Engineer: The target is an exonuclease domain-containing protein from the Bacillus cereus group: MDRDQFVLLDTETIGLTLTDQIIEISVIDLNGNILLNSLVKPTINIPAEAASIHGITNAMVHDAPSWKAIYKELREVTVGKTLLIYNDEYDIGMIENTCIANKIEFKNLRILNPNVL

The starting design is a minibinder of 80 residues: ERRVIEFERIVSSGDFDGPYTVKAFFDDDGNITELEVTLTFPDGSRQTATEKFKYAPNAPSLERALRRTERVFRVLLRLQ

Structure prediction before any mutation:
């Protein structure tokens, strides 16, 4: 299997609801190279309860890049790749929600759940 | 002077176990600056990944960085 066609995507979100936004995202190839790894400034505050669970606070994201900048980079590093996502429905839904919150058009991505390998 | 810790963990995927070594470098404030991780496959071959972190506000915790690395390693073990 050609390892170069794949990248692994993972996110962290404010909370677990369908209206929450991505606050951290990573994209890593199968050779261990980090293609994208960033905090994301959400459009709403992070509740203290959520921060107590994932460890990402409002202070940490205060100067983080906007989703607009991050989504552009996400698109660039995933061109021609199949995205391996363990929690695929959840993470894709969070990308879409974060696009909506930032008024950015969500474009389809080529996805595979690594558990089917 | 940069602080360094070194330790071993095991990642499992299906029926396969992959021991991996971690060498983590920290600045004086306790922020991770570099992570070097080596996975050993069942056939004895190895793969090393190195990540460098530029600034403290964007650096992940060691545990978050290792979770990402373990997810990659689980894919690699399944591709065996």

How does it sit on the target?

Analyst: It has a helix and several strands to offer, but the predictions do not settle on a placement for it. All structures and binding effects discussed here are computed, not measured.

Engineer: What does L76E, in the binder's helix, do?

Analyst: The design ranks worse than the start. A hydrophobic side chain becomes a charged one, but neither version is placed reliably, so contacts cannot explain the decline.

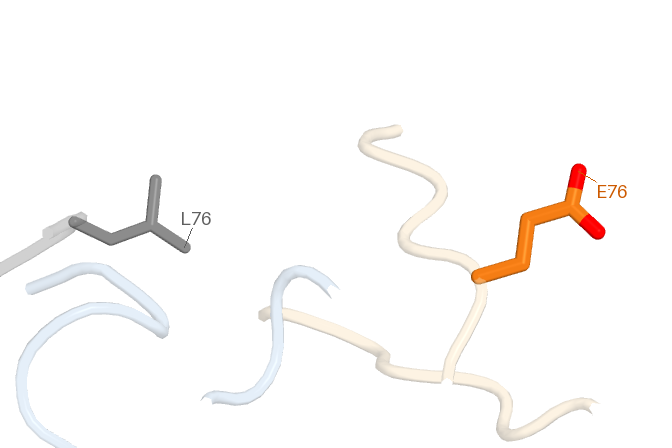
L76E, with the old binder laid onto the new pose and no target residue near enough to draw; close-ups show old side chains in gray, new ones in orange and target residues in blue. In every panel, a dashed line is a polar contact in that particular model; some don't hold up in repeat predictions, and the text doesn't count them.

Engineer: And R71F, in the same helix?

Analyst: It is predicted to diminish binding relative to the start. Trading a positive charge for an aromatic ring leaves the placement uncertain.

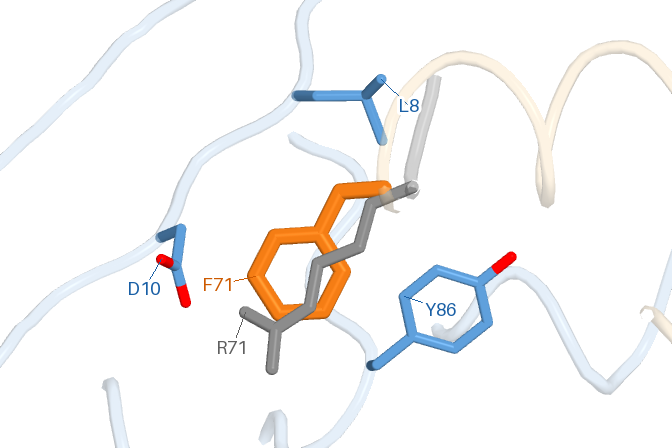
R71F with target Leu8, Asp10 and Tyr86.

Engineer: What about N58R in a loop, together with V72L in the helix?

Analyst: The ranking is essentially unchanged. Binder Arg58 rests against target Met60, and binder Leu72 meets a hydrophobic patch formed by target Leu8, Ile28 and Leu30. Leucine suits such a surface chemically, but the pair brings no advantage, so the start remains the best design so far.

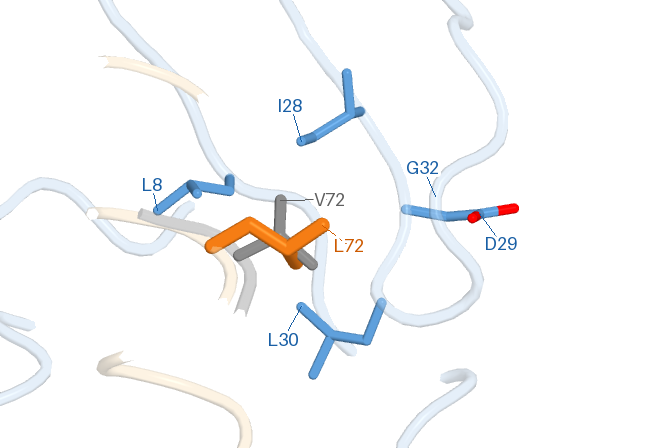
V72L with target residues including Leu8, Ile28 and Leu30.

Engineer: Suppose the helix takes R71D and V72F.

Analyst: That design ranks about level with the start. It reverses a charge and enlarges the hydrophobic neighbour without finding a dependable position. Neither mutation is kept.

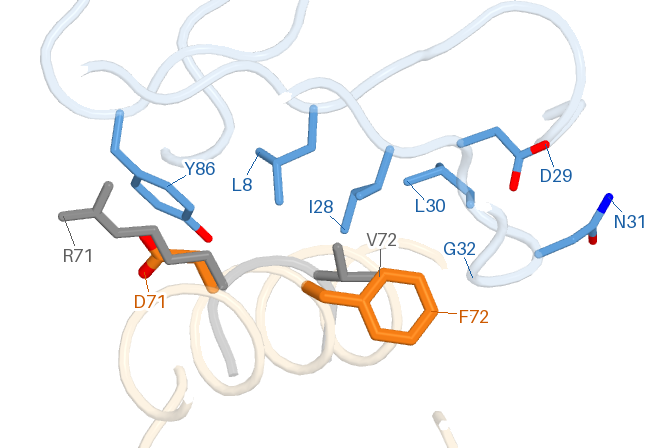
R71D and V72F with target residues including Leu8, Ile28, Leu30 and Tyr86.

Engineer: How does R71P fare?

Analyst: It ranks worse. Proline lacks the backbone hydrogen that a helix uses for hydrogen bonding, so it may disturb the fold, though there are no trustworthy contacts to examine.

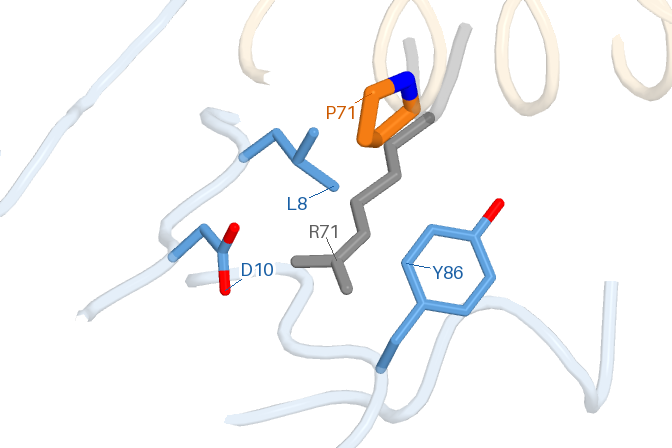
R71P with target Leu8, Asp10 and Tyr86.

Engineer: Moving to the binder's fourth strand, what does E51F do?

Analyst: This mutation is predicted to diminish binding. With a ring in place of the acid, the binder's position is still unresolved, as is the cause.

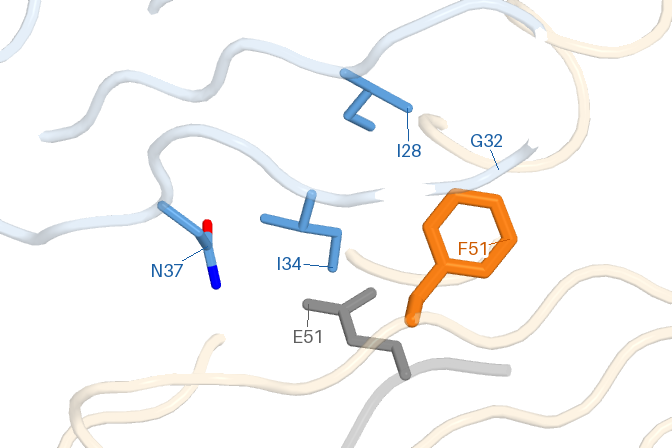
E51F with target Ile28, Gly32, Ile34 and Asn37.

Engineer: And the smaller E51V?

Analyst: It also ranks worse than the start. Valine generally suits strands, but that preference yields no reliable placement here.

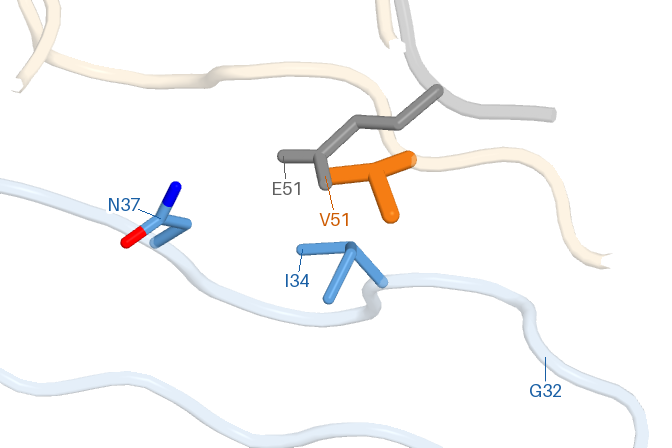
E51V with target Gly32, Ile34 and Asn37.

Engineer: What about Q47A, on that same strand?

Analyst: The design ranks worse. Cutting glutamine back to a methyl group leaves the docking uncertain, with no contacts to account for the result.

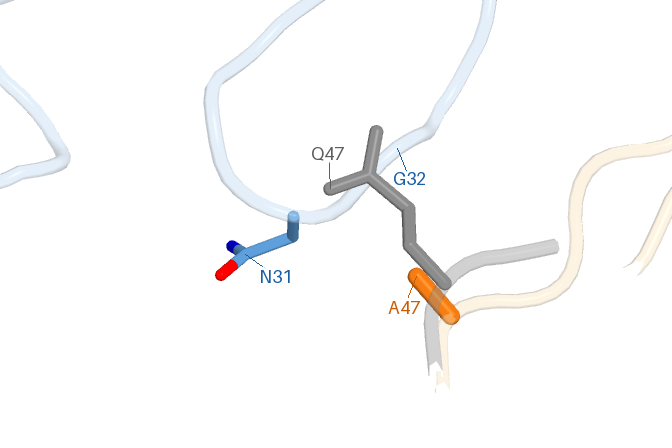
Q47A with target Asn31 and Gly32, the old binder laid onto the new pose.

Engineer: And Q47F?

Analyst: The modelled interface improves greatly, making this the best design so far. The binder now takes a definite position, with its Phe47 against target Asn31 and Gly32. Glycine leaves the backbone of that target loop exposed, and a flat ring plausibly covers it better than glutamine or alanine can. Q47F is carried forward.

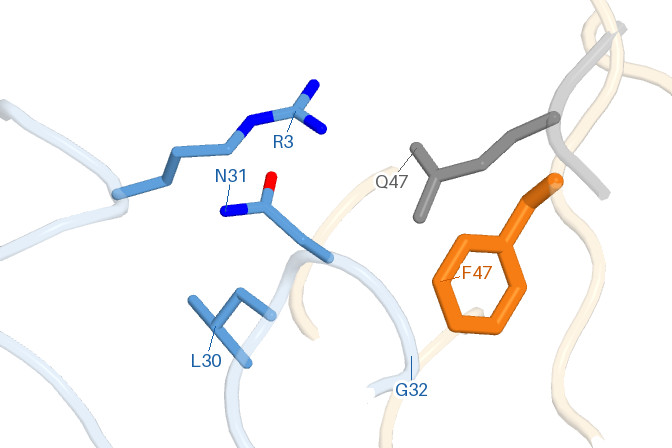
Q47F with target Arg3, Leu30, Asn31 and Gly32.

Engineer: On that background, what do R67F and R68T do in the helix?

Analyst: The modelled interface deteriorates sharply. Beforehand, binder Arg67 grazes target Asp10 and binder Arg68 leans on target Ser26; afterwards, the placement is uncertain again. Removing positive charge near an acidic part of the target may contribute, but the two mutations cannot be separated.

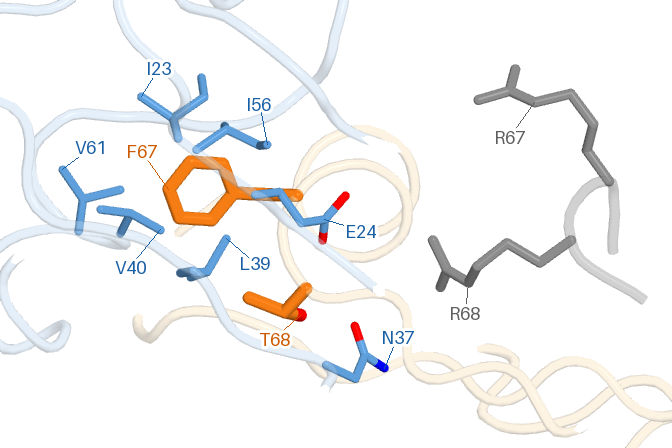
R67F and R68T laid onto the earlier design's pose, with target residues including Glu24, Asn37 and Ile56.

Engineer: Back on the strand, how does E51M compare?

Analyst: It ranks far worse. Methionine keeps binder Glu51's contact with target Ile34 but loses its hydrogen bond to target Asn37. The binder's loop residues Asn58 and Pro60 also let go of the target's His54 and Gly55 region. Binder Asn58 moves to target Leu39 and Met60, and binder Arg68 gains a salt bridge to target Glu24, apparently without compensating. The glutamate stays.

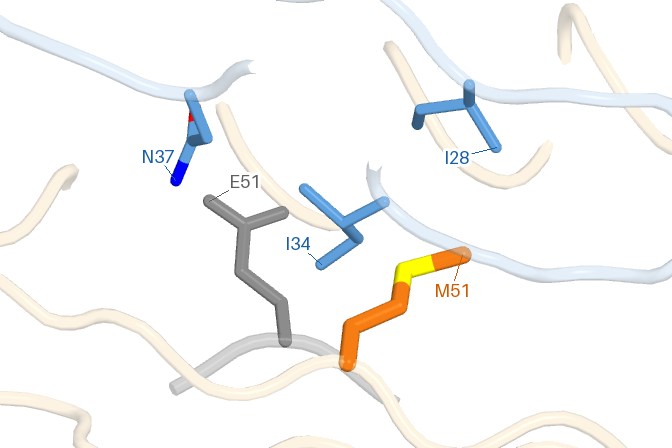
E51M with target Ile28, Ile34 and Asn37.

Engineer: What happens with R71N in the helix?

Analyst: It is predicted to boost binding, and joins Q47F in the best design so far. Binder Arg71 forms a salt bridge with target Asp10 and touches target Tyr86. Asparagine gives up the bridge, keeps the tyrosine and adds target Leu8, which binder Val75 now reaches too. A shorter side chain may let the helix settle closer. The other substitutions at this position lack Q47F, so they are not direct comparisons.

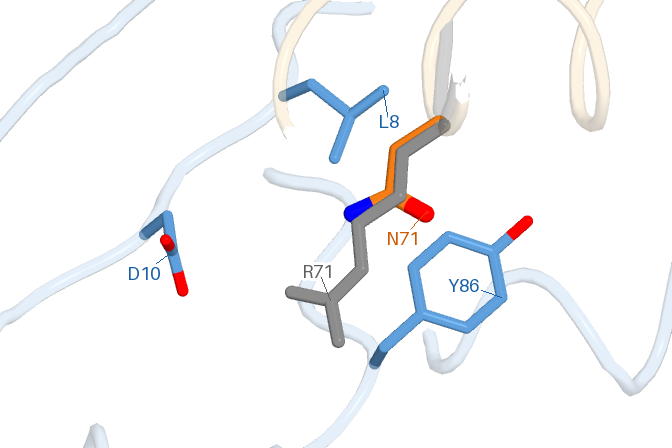
R71N with target Leu8, Asp10 and Tyr86.

Engineer: What if the strand now takes F47N?

Analyst: The design ranks far worse. The ring's packing against target Asn31 and Gly32 disappears, and asparagine only brushes target Arg3. The binder's loop also loses target His54 and Gly55, suggesting that the ring steadies the interface well beyond its own patch.

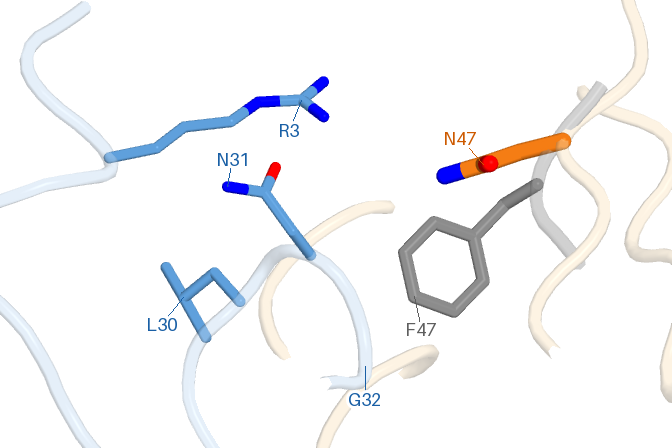
F47N with target Arg3, Leu30, Asn31 and Gly32.

Engineer: How about V72F with L79M, both in the helix?

Analyst: The modelled interface deteriorates. Binder Val72 sits on target Leu8, Ile28 and Leu30, whereas phenylalanine leaves Leu30 and extends to target Leu9, Asp10 and Ser26. Binder Met79 retains target Leu117 but trades Met1 for Leu30 and Leu84. Despite gains elsewhere, including a salt bridge from binder Arg67 to target Glu12, the loop again releases target His54 and Gly55. Touching more residues need not mean a better fit, though neither mutation can be blamed alone.

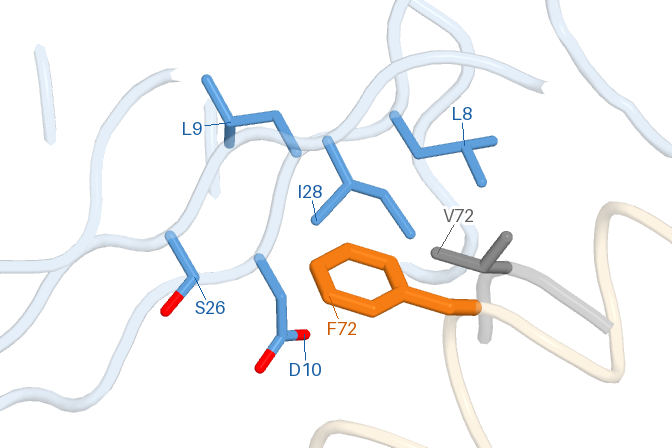
V72F with target Leu8, Leu9, Asp10, Ser26 and Ile28, the old binder laid onto the new pose.

Engineer: And F47N combined with V72F?

Analyst: That pair is predicted to diminish binding greatly. Binder Asn47 loses target Asn31 and Gly32 and finds no lasting partner, while binder Phe72 keeps target Ile28 and Leu30 but exchanges Leu8 for Gly32. The helix gains contacts with target Glu12 and Tyr86 as the loop loses target His54 and Gly55. Since F47N alone causes a large decline, it could explain much of this one.

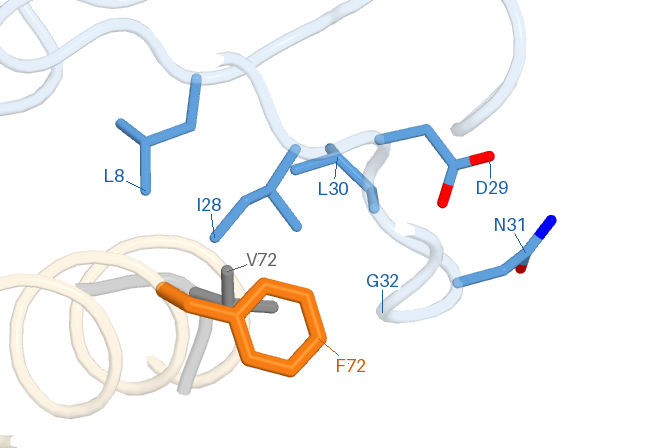
V72F with target residues including Leu8, Ile28, Leu30 and Gly32.

Engineer: What does L66F do in the helix?

Analyst: The ranking holds about steady. Neither side chain makes lasting contact with the target, which probably explains the indifference. Leucine stays.

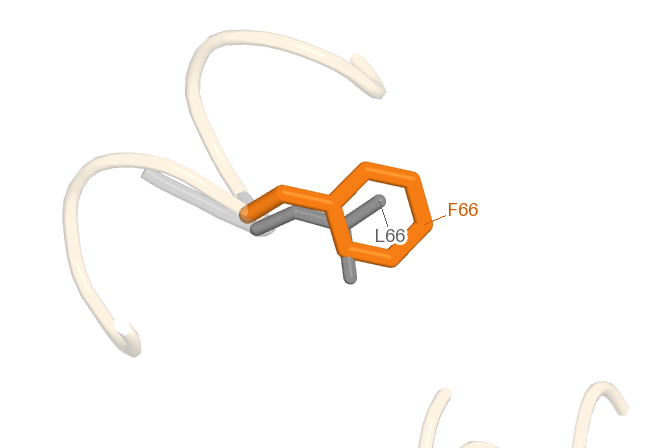
L66F, with no target residue close enough to draw.

Engineer: What about R68Q and L79V, also in the helix?

Analyst: The modelled interface improves, and both enter the best design so far. Where binder Arg68 simply rests on target Ser26, Gln68 nestles among target Leu8, Asp10, Ser26 and Ile28. It hydrogen bonds to the backbone of Leu8 and Ser26, and to the serine's side chain. An amide both donates and accepts hydrogen bonds, which may suit these target strands. Binder Val79 keeps the leucine's partners, target Met1 and Leu117.

The pose shifts as well. Binder Glu51 gains target Ile28 and Gly32 but loses its bond to Asn37, so that bond appears dispensable in this pose. Binder Phe53 gains target Ile34, binder Phe47 leaves target Gly32, and binder Asn58 releases target Gly55. The glutamine is a tempting explanation, but the credit belongs to the pair.

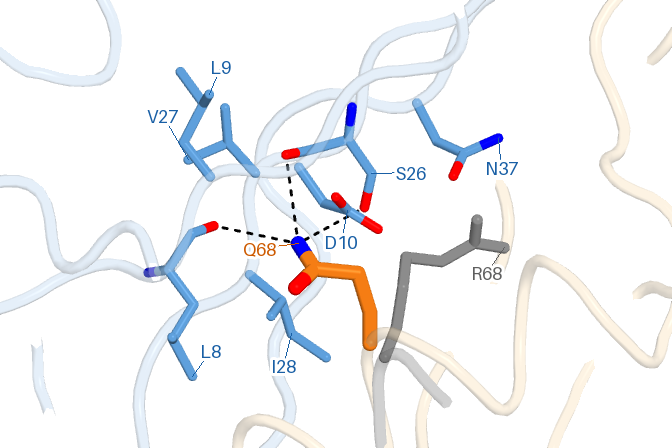
R68Q with target residues including Leu8, Asp10, Ser26 and Ile28.

Engineer: How does F47N fare in this shifted pose?

Analyst: It ranks far worse. Binder Phe47 contacts only target Asn31 here, yet replacing it leaves the whole binder without a reliable placement. A small footprint can evidently understate a residue's importance.

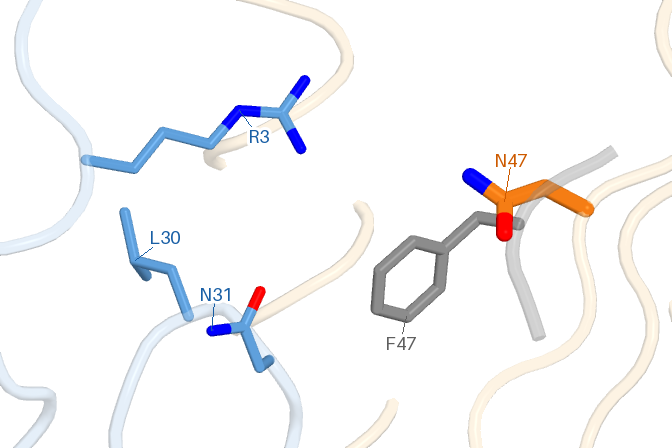
F47N with target Arg3, Leu30 and Asn31.

Engineer: And Q68R together with V72F?

Analyst: The modelled interface deteriorates greatly, and the pose moves. Binder Arg68 forms a salt bridge with target Glu24 and hydrogen bonds to target Ser26 and Asn37, but lacks glutamine's bonds to the target backbone. Binder Phe72 leaves target Leu30 and spreads to Leu9, Asp10 and Ser26. The binder's Glu51 and Phe53 give up their recently gained packing, although Glu51 recovers its bond to target Asn37. Lost backbone bonds and added bulk could both matter, and neither mutation is kept.

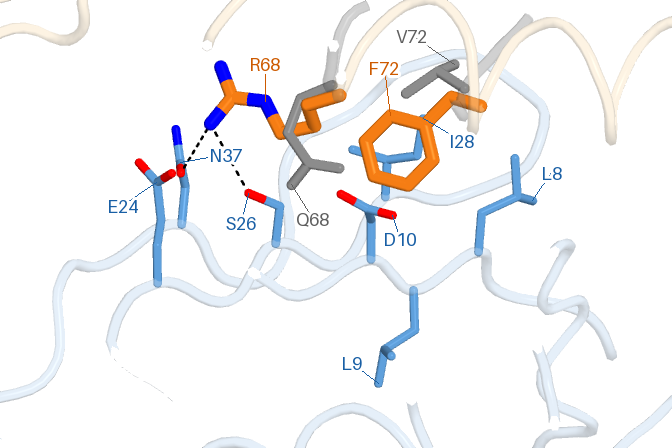
Q68R and V72F with target residues including Leu8, Asp10, Glu24 and Ser26, the old binder laid onto the new pose.

Engineer: Which design is best overall?

Analyst: The one carrying Q47F, R68Q, R71N and L79V, which ranks far better than the start and has a confidently predicted interface. Its sequence is: ERRVIEFERIVSSGDFDGPYTVKAFFDDDGNITELEVTLTFPDGSRFTATEKFKYAPNAPSLERALRQTENVFRVLLRVQ

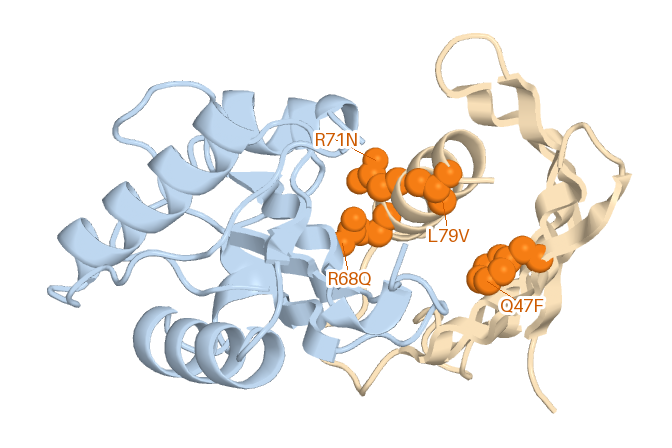
The whole final complex, with the target pale blue, the binder pale orange and side chains that differ from the start as orange spheres.

Engineer: What does this target want from a binder?

Analyst: The predictions most clearly favor an aromatic ring at binder position 47, against the target loop at Asn31. Phenylalanine is the only ring tried there, and glutamine, alanine and asparagine all do worse. They also favor a compact asparagine at binder position 71, beside target Leu8 and Tyr86. Glutamine at 68, bonding to the target's backbone, and valine at 79, against target Met1 and Leu117, are supported as a pair.

Around these, binder Val72 and Val75 cover the hydrophobic surface at target Leu8 and Leu30, while binder Glu51 and Phe53 lie against target Ile34. Positive side chains meet the acidic patch, with binder Arg64 pairing with target Glu24, and binder Arg67 with target Asp10 and Glu12. Binder Arg78 bonds to the backbone of target Asn115 and Leu117. Apart from Glu51, these roles rest on modelled contacts without a single mutation to test them.

The predictions argue against giving up binder Phe47, making Glu51 hydrophobic, or replacing the arginines at 67 and 68 together with phenylalanine and threonine. They also favor a modest aliphatic side chain at binder position 72: no design with phenylalanine there ranks better, although that mutation never appears alone.